Editing a nanobody against a Kushneria lipoprotein

The target was a Kushneria protein containing an ABC-type transport auxiliary lipoprotein component domain. The site lay mostly on acidic loops, bordered by strands and a helix.

Target sequence: MMKQLLHASYRSAALVMVALLAGCAGQATEFHRYTLPLADQRPAEPGVSLPDSAPTVAVSSVRLADYLDGQGVVYQTSDIEVNEAQTNLWADNLSAQLTRSLQRTLGDQLSDHRVLGETLAGDRADTGVRVTLSRFQGRYDGLAVLAGQYQLRDAGGNLLTQQHFDLQRPLEDDGYPALVRTLSQGWESVGEQIAAEITRQERSNAGADASANRSPAPSTQSAPAGSPRGTDGS

Starting nanobody sequence: ELQLVESGGGLVQAGGSLTVSCAASGFPFSNFAMHWSRQAPGKERELVATIKTSGSTKYADTVKGRFTISRDNAKNTLYLQMNSLKPEDTAMYYCARRDRFDDDAYYWGQGTQVTVSG

Predicted complex (target, then binder):
């Protein structure tokens, strides 16, 4: 017969009962409420003071898989089972925190852009960002997992690109504070990836416009494609 | 199956030293912070020392300066070097890992007895 501690896959109520029976100082159960650090550090939308002529990025509310859309921090107990923490909670709606944190990261990476929520941007956004998050959790093997996808859309709402992400990061410490910090860092990395992709799409559009052959009316017209320079061998 | 097996306990005179160890198996040891805790007769279990995956350490005030936690990730082994032992250090010593990220629950080994005679 193997010596085993019973799995933490026992219902969260059983774990809470064990903690209470352990006789922790007066009140065995404490509630901890977490924010994502960047979500609290920027009370105003980035770049809102820039002129209306600045390129505008509209960030839609981050969409969450249904099991992530609760108050507790989520952890995965097996390849097919997830649980929601009972006493370690998000201090604010998780989607709202993720959206604010993403706006902050995009604003930091795209300092010459107006990065606004979808409502404030209205129909004037040059680029729309939509993120769907399918995993945002701790896992039984000690990793934090962030997985999902994002879409970039142009001013007309047409899809520019859709990219997937799947990040797995080891925790430096145990417990929920380390998990929250590692998830926050992973989310910042996703935001940096999105910012880079926005820049790539803008360069691609600028290159396409510059290569268009049209009548020379403005002084800013593209160099003609028939330029005799040796660097234009394509 | 996850296993934590403590060893190296015994009887030691006050002022003496002892090292206990814990062999871990059945999980990716290097991905987890590891802990030593202890339970003296008639007392509640207390956390003694923690070593993070980075190698950073934390100690209970009652053992700071006397105890050293360390790990060998290649051997999946956790250590506690105990110096300047006192009768108050008499306890069952347990290797521990958090069971999950839920409510400070821990997975414990069977323990190894340390007895410090005055």
């Amino acid at each position: 017969m193997m010596k085993q501690l019973l799995h933490a896959s026992y219902r969260s109520a059983a774990l809470v009962m064990v903690a209470l029976l352990a006789g922790c100082a007066g009140q065995a159960t404490e509630f901890h409420r977490y924010t994502l650090p960047l979500a609290d550090q920027r009370p105003a939308e980035p770049g809102v003071s820039l002129p209306d002529s600045a390129p505008t990025v509209a960030v839609s509310s981050v969409r969450l898989a249904d099991y992530l859309d609760g108050q507790g921090v989520v952890y995965q107990t097996s390849d097919i089972e997830v649980n929601e923490a009972q006493t370690n909670l998000w201090a604010d709606n998780l989607s709202a925190q993720l959206t604010r944190s993403l706006q902050r990261t995009l604003g930091d990476q795209l300092s010459d852009h107006r990065v606004l929520g979808e409502t404030l941007a209205g129909d004037r956004a040059d680029t729309g960002v939509r993120v769907t998050l399918s995993r945002f959790q701790g896992r039984y093997d000690g990793l934090a997992v962030l997985a999902g996808q994002y879409q970039l859309r142009d001013a007309g709402g047409n899809l520019l690109t859709q990219q997937h992400f799947d990040l797995q990061r080891p925790l430096e410490d145990d417990g929920y504070p380390a998990l929250v910090r590692t998830l926050s860092q992973g989310w910042e990395s996703v935001g940096e990836q999105i910012a880079a992709e926005i820049t790539r799409q803008e360069r691609s559009n600028a290159g396409a416009d510059a290569s268009a052959n049209r009548s020379p009316a403005p002084s800013t017209q593209s160099a003609p494609a028939g330029s005799p320079r040796g660097t234009d061998g394509s | 199956e996850l296993q934590l097996v403590e060893s190296g306990g015994g009887l030691v005179q006050a002022g003496g030293s002892l090292t206990v160890s814990c062999a871990a198996s059945g999980f990716p040891f290097s991905n987890f912070a590891m802990h030593w805790s202890r339970q003296a007769p008639g007392k509640e279990r207390e956390l003694v020392a923690t070593i993070k995956t980075s190698g950073s350490t934390k100690y209970a005030d009652t053992v700071k300066g006397r105890f050293t936690i360390s790990r060998d990730n290649a051997k999946n082994t956790l250590y506690l070097q105990m110096n300047s032992l006192k009768p108050e250090d008499t306890a069952m010593y347990y290797c521990a890992r958090r069971d999950r990220f839920d409510d400070d629950a821990y997975y414990w080994g069977q323990g190894t007895q340390v007895t410090v005679s005055g």

Numbering runs sequentially along each chain, without an antibody scheme. Of the nanobody's three binding loops, CDR1 began near target D141 and D174, CDR2 near target L171 to D173, and CDR3 against target Y75, Y176 and L179. All structures, and all verdicts on whether an edit strengthened, weakened or preserved binding, were computed rather than measured.

1. The N31F+A33S variant's predicted affinity was about the same as the starting design's. Binder N31 had hydrogen-bonded to the backbone of target D141, whereas F31, in a different pose, lay against G138, R139, G142, L143 and L171 and made a backbone hydrogen bond with G175. Binder position 33 traded packing against target D173 for hydrogen bonds to D174. The gains and losses may have cancelled, and neither edit was kept.

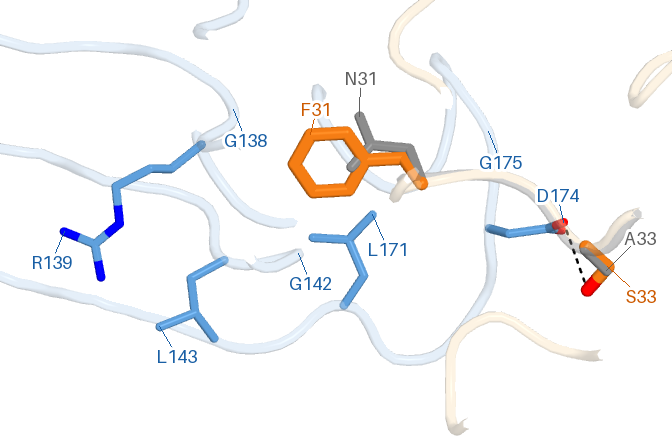
N31F+A33S near target G142, L143, D174 and G175, with the old binder laid onto the new pose, old side chains gray, new ones orange and target residues blue. These views use one predicted model apiece and draw its polar contacts as dashes; the discussion ignores those that don't recur across predictions.

2. In modelled binding, A33H+T50N underperformed the starting design. Binder A33 had rested against target D173, which binder T50 only grazed. The variant could not be placed reliably, so crowding by the larger histidine was only a possible cause. Both edits were dropped.

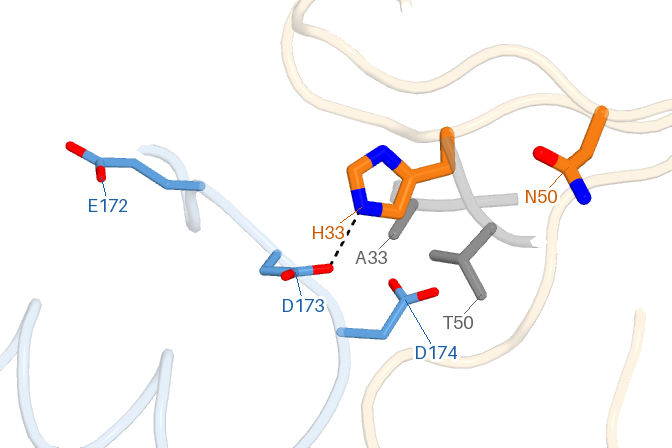
A33H+T50N with target E172, D173 and D174.

3. The computed effect of H35S+R100Y was to reduce target engagement relative to the start. Binder H35 had hydrogen-bonded to target D174, while binder R100 had no lasting partner. No dependable pose emerged. Serine may have been too short to reach D174, but the tyrosine could also have contributed, and the pair was set aside.

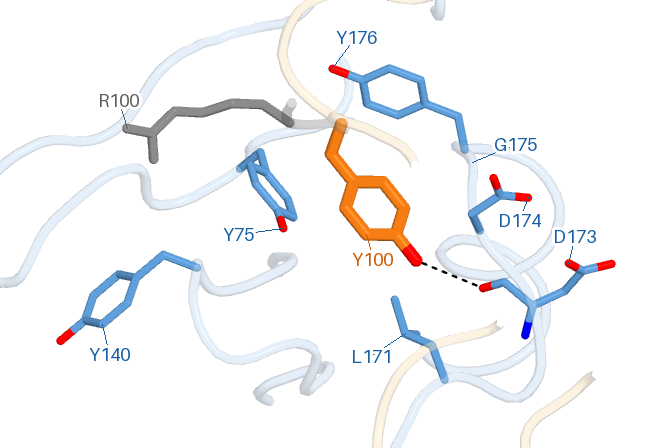
R100Y with target Y75, Y140, L171 and D173 to Y176.

4. With D99E, the binder was predicted to be tighter than the start. Neither acid at binder position 99 touched the target steadily. The pose shifted and binder A33 loosened its contact with target D173, but the contacts did not explain the gain. This variant became the best design so far.

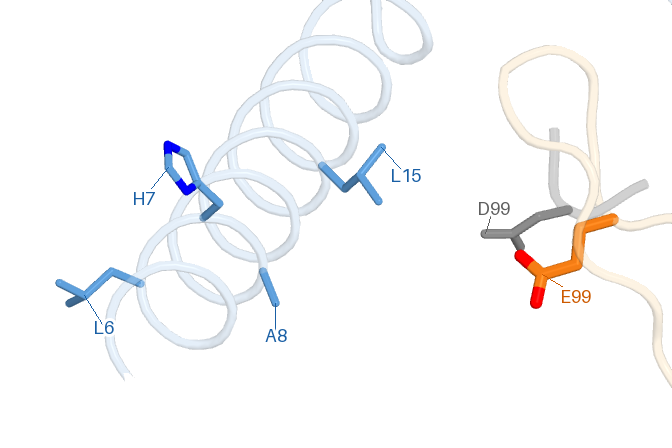
D99E with target L6, H7, A8 and L15.

5. In a word, the prediction for adding A33V+R100Q was better. Binder V33 sat against target D173 and D174, which alanine had only brushed, suggesting that its branched side chain filled a gap. Binder Q100 lightly touched target R139, G142, L171 and G175, where arginine had made no steady contact. Binder S54 gained a hydrogen bond to target E172 as binder T53 lost its backbone bond to that residue. Neither edit could be credited alone, and both were carried forward with D99E.

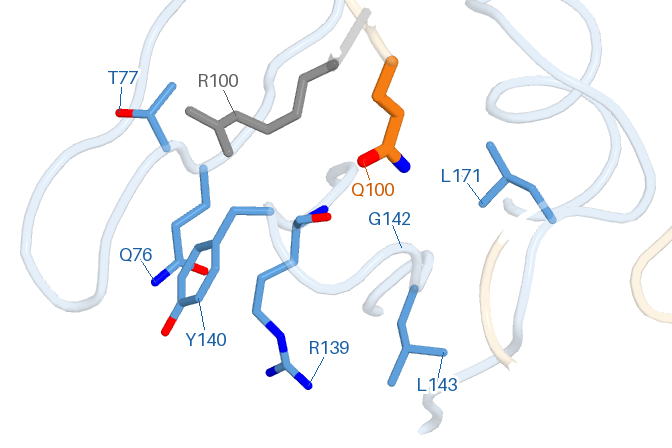
R100Q with target R139, Y140, G142, L143 and L171.

6. Judged against the best design so far, the N31G variant's modelled hold was far looser. Binder N31 had hydrogen-bonded to the backbone of target D141 and nestled against G142 and L143. Glycine has no side chain for either job and makes loops more flexible, which may explain why no reliable pose was found. N31 stayed.

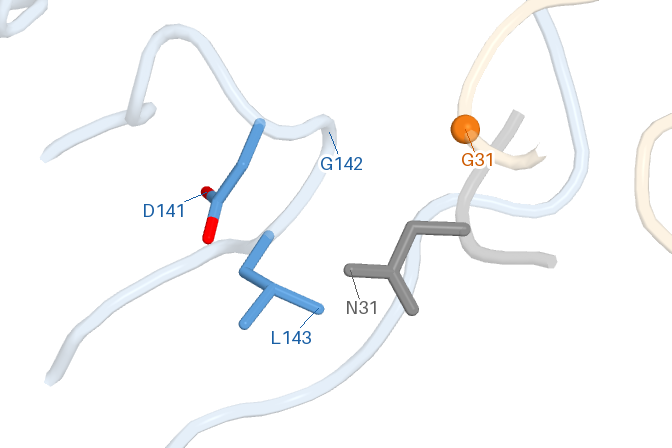
N31G with target D141, G142 and L143.

7. The H35V variant's predicted affinity decreased sharply, and its placement was uncertain. Valine's side chain cannot replace the hydrogen bond from binder H35 to target D174. Unlike round 3, this round isolated position 35, and both results suggested a need for a donor long enough to reach that carboxylate. H35 was retained.

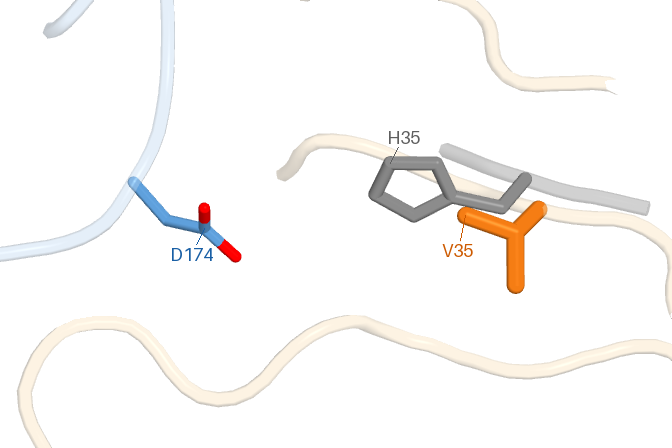
H35V with target D174.

8. The S54N variant's computed binding paralleled that of the best design so far. Binder S54's hydrogen bond to target E172 gave way to a glancing touch, the pose shifted, and binder F101 lost contact with target G138. The bond apparently added little, as is common when water can take its place. The edit was not adopted.

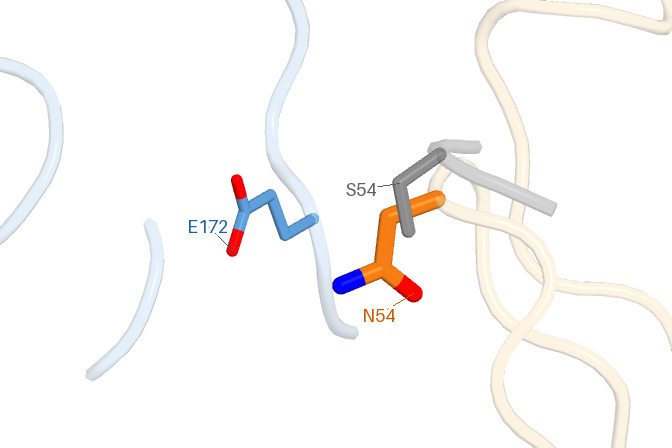
S54N with target E172.

9. V33A+R98E greatly reduced predicted engagement. In a shifted pose, binder A33 only skimmed the target aspartates that valine had pressed against. Binder E98 still contacted target D174, as arginine had, but now put two negative charges close together. Binder T53 regained its backbone bond to target E172 without making up the loss. Repulsion and poorer packing were both plausible causes, and both edits were discarded.

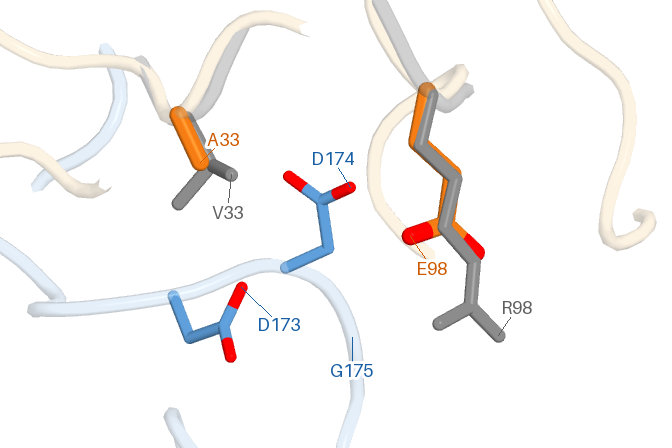
V33A+R98E with target D173, D174 and G175, the old binder laid onto the new pose.

10. With N31H, the binder was expected to be on par with the best design so far. Like asparagine, histidine hydrogen-bonded to the backbone of target D141 and lay against G142 and L143, so it seemed to fill the same role. As the pose shifted, binder T53 met target P170 and binder F101 left target G138. N31 remained.

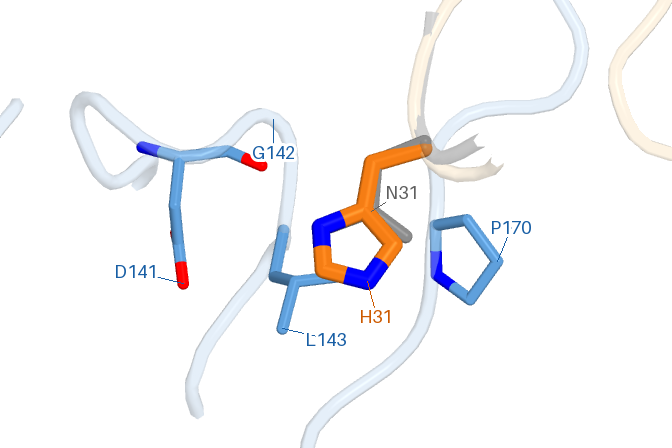
N31H with target D141, G142, L143 and P170.

11. Summed up in a word, the computed result for F32R was worse. Binder F32 had covered target D141 and G142, whereas arginine formed a salt bridge with D174. Binder H35 lost its hydrogen bond to that aspartate, and binder N31 lost its packing against target G142 and L143. The new charge pair apparently cost more than it supplied, so F32 was kept.

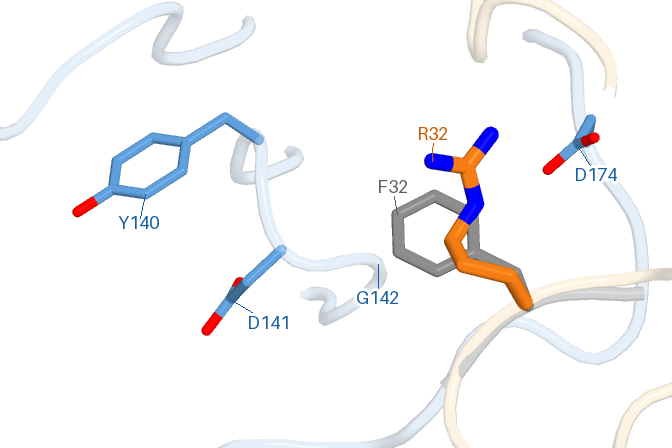
F32R with target Y140, D141, G142 and D174.

12. Against the best design so far, the Q100H variant's predicted hold was neither firmer nor looser. The pose shifted, and binder position 100 exchanged faint contacts with target R139, G142, L171 and G175 for an equally faint one with Y75. Neither side chain seemed to bear much load, and Q100 stayed.

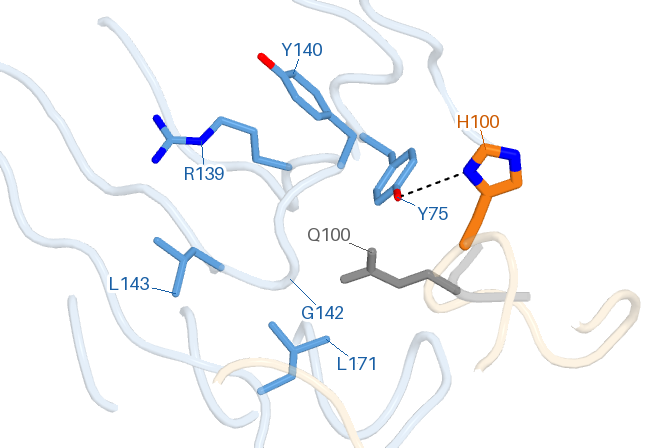
Q100H with target Y75, R139, G142 and L171.

13. The F101M variant's predicted affinity increased greatly. Binder M101 kept the contacts with target Y75, G175, Y176 and L179, but gave up those with G138 and L171 and a backbone hydrogen bond to Y176. Flexible methionine may have fitted this hydrophobic patch more comfortably than a rigid ring, though the contacts alone did not account for the gain. F101M joined the best design so far.

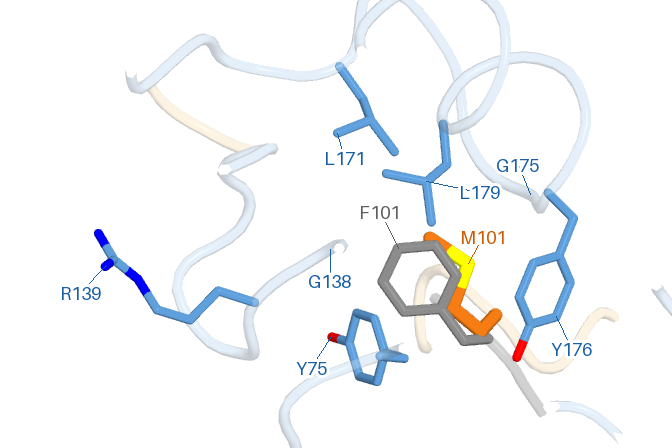
F101M with target Y75, G138, L171, G175, Y176 and L179.

14. In computed binding, N31R underperformed that design. Binder R31 formed a salt bridge with target D141 and still touched L143, but lacked asparagine's bond to the D141 backbone. Both it and binder Q100 lost their packing against target G142. A close fit to this loop appeared to matter more than pairing with its charge, and the edit was dropped.

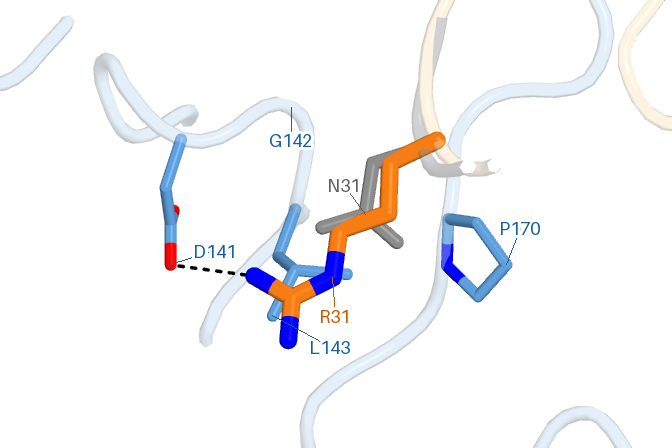
N31R with target D141, G142, L143 and P170.

15. S54A left modelled engagement comparable to that of the best design so far. Alanine lost serine's hydrogen bond to target E172 and found no other partner, while binder K52 gained packing against target D173. As in round 8, the bond seemed dispensable. The edit was not carried forward.

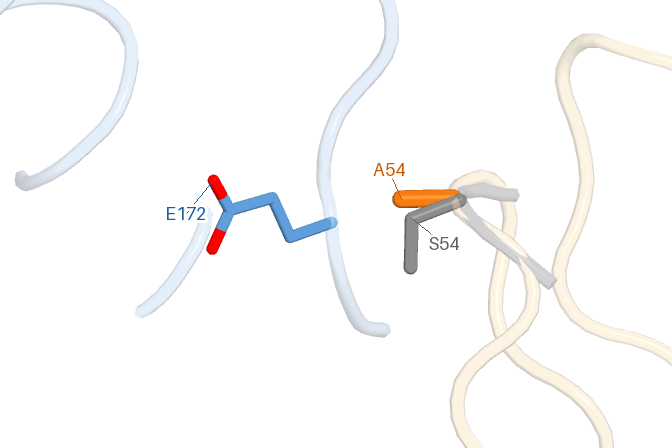
S54A with target E172.

16. With E99Y, the binder was predicted to be looser. Tyrosine, like glutamate, made no steady target contact, but the pose shifted. Binder Q100 lost its packing against target G142 and the backbone hydrogen bond it had by then formed with G175, although binder K52 gained packing against target D173. Together with round 4, this suggested that position 99 acted indirectly, perhaps by shaping CDR3. E99 was retained.

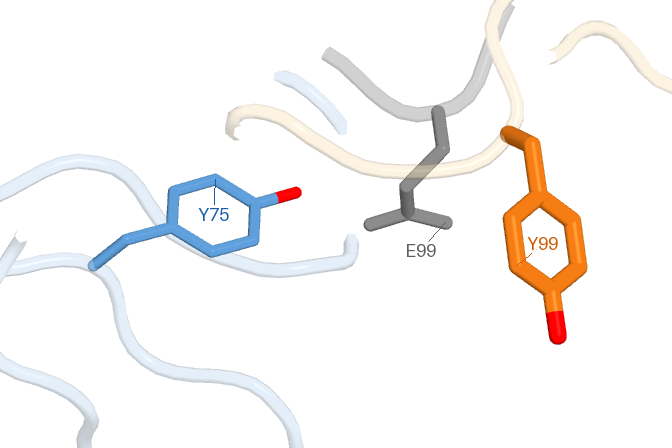
E99Y with target Y75.

17. In a word, the prediction for S54T was neutral. Binder T54 leaned against target E172 in place of serine's hydrogen bond, again suggesting a position tolerant of small side chains. S54 stayed.

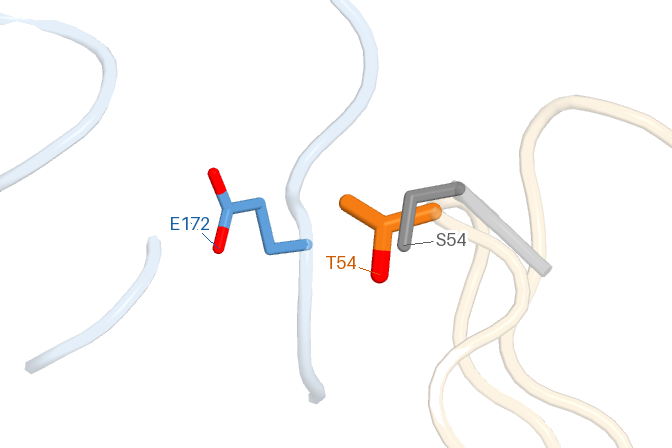
S54T with target E172.

The best design overall carried A33V+D99E+R100Q+F101M. It was predicted to bind far better than the start, and its interface was modelled with confidence.

Final sequence: ELQLVESGGGLVQAGGSLTVSCAASGFPFSNFVMHWSRQAPGKERELVATIKTSGSTKYADTVKGRFTISRDNAKNTLYLQMNSLKPEDTAMYYCARREQMDDDAYYWGQGTQVTVSG

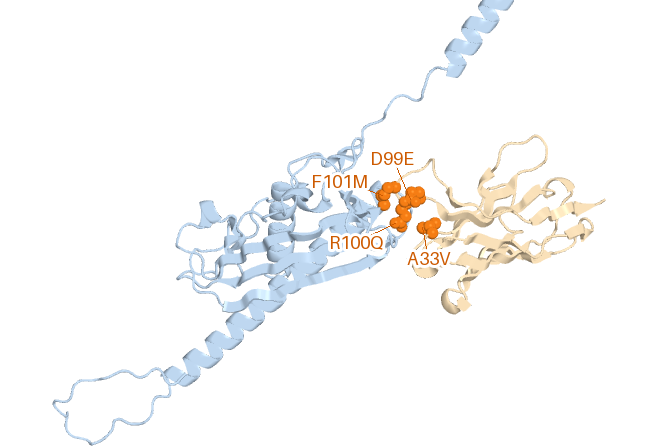
The whole final complex, with the target pale blue, the binder pale orange and side chains that differ from the start as orange spheres.

Against this target, the predictions favor methionine over phenylalanine at binder position 101, facing the hydrophobic patch of target Y75, Y176 and L179. Along target D141 to L143, they favor a compact hydrogen-bond donor, asparagine or histidine, at binder position 31, with phenylalanine beside it at 32. At target D173 and D174, they favor binder H35 as a donor and, on the evidence of paired edits only, valine at 33 and arginine at 98. Glutamate was the best of the residues tried at binder position 99 despite lacking a steady contact, while 54 accepted several small side chains and 100 accepted glutamine or histidine.

The predictions disfavor removing the side chain at binder position 31, shortening it at 35, putting tyrosine at 99 and, probably, placing an acid beside target D174. They also disfavor arginine at binder position 31 or 32, where even on this acidic site a new salt bridge did not repay the packing and hydrogen bonds lost with it.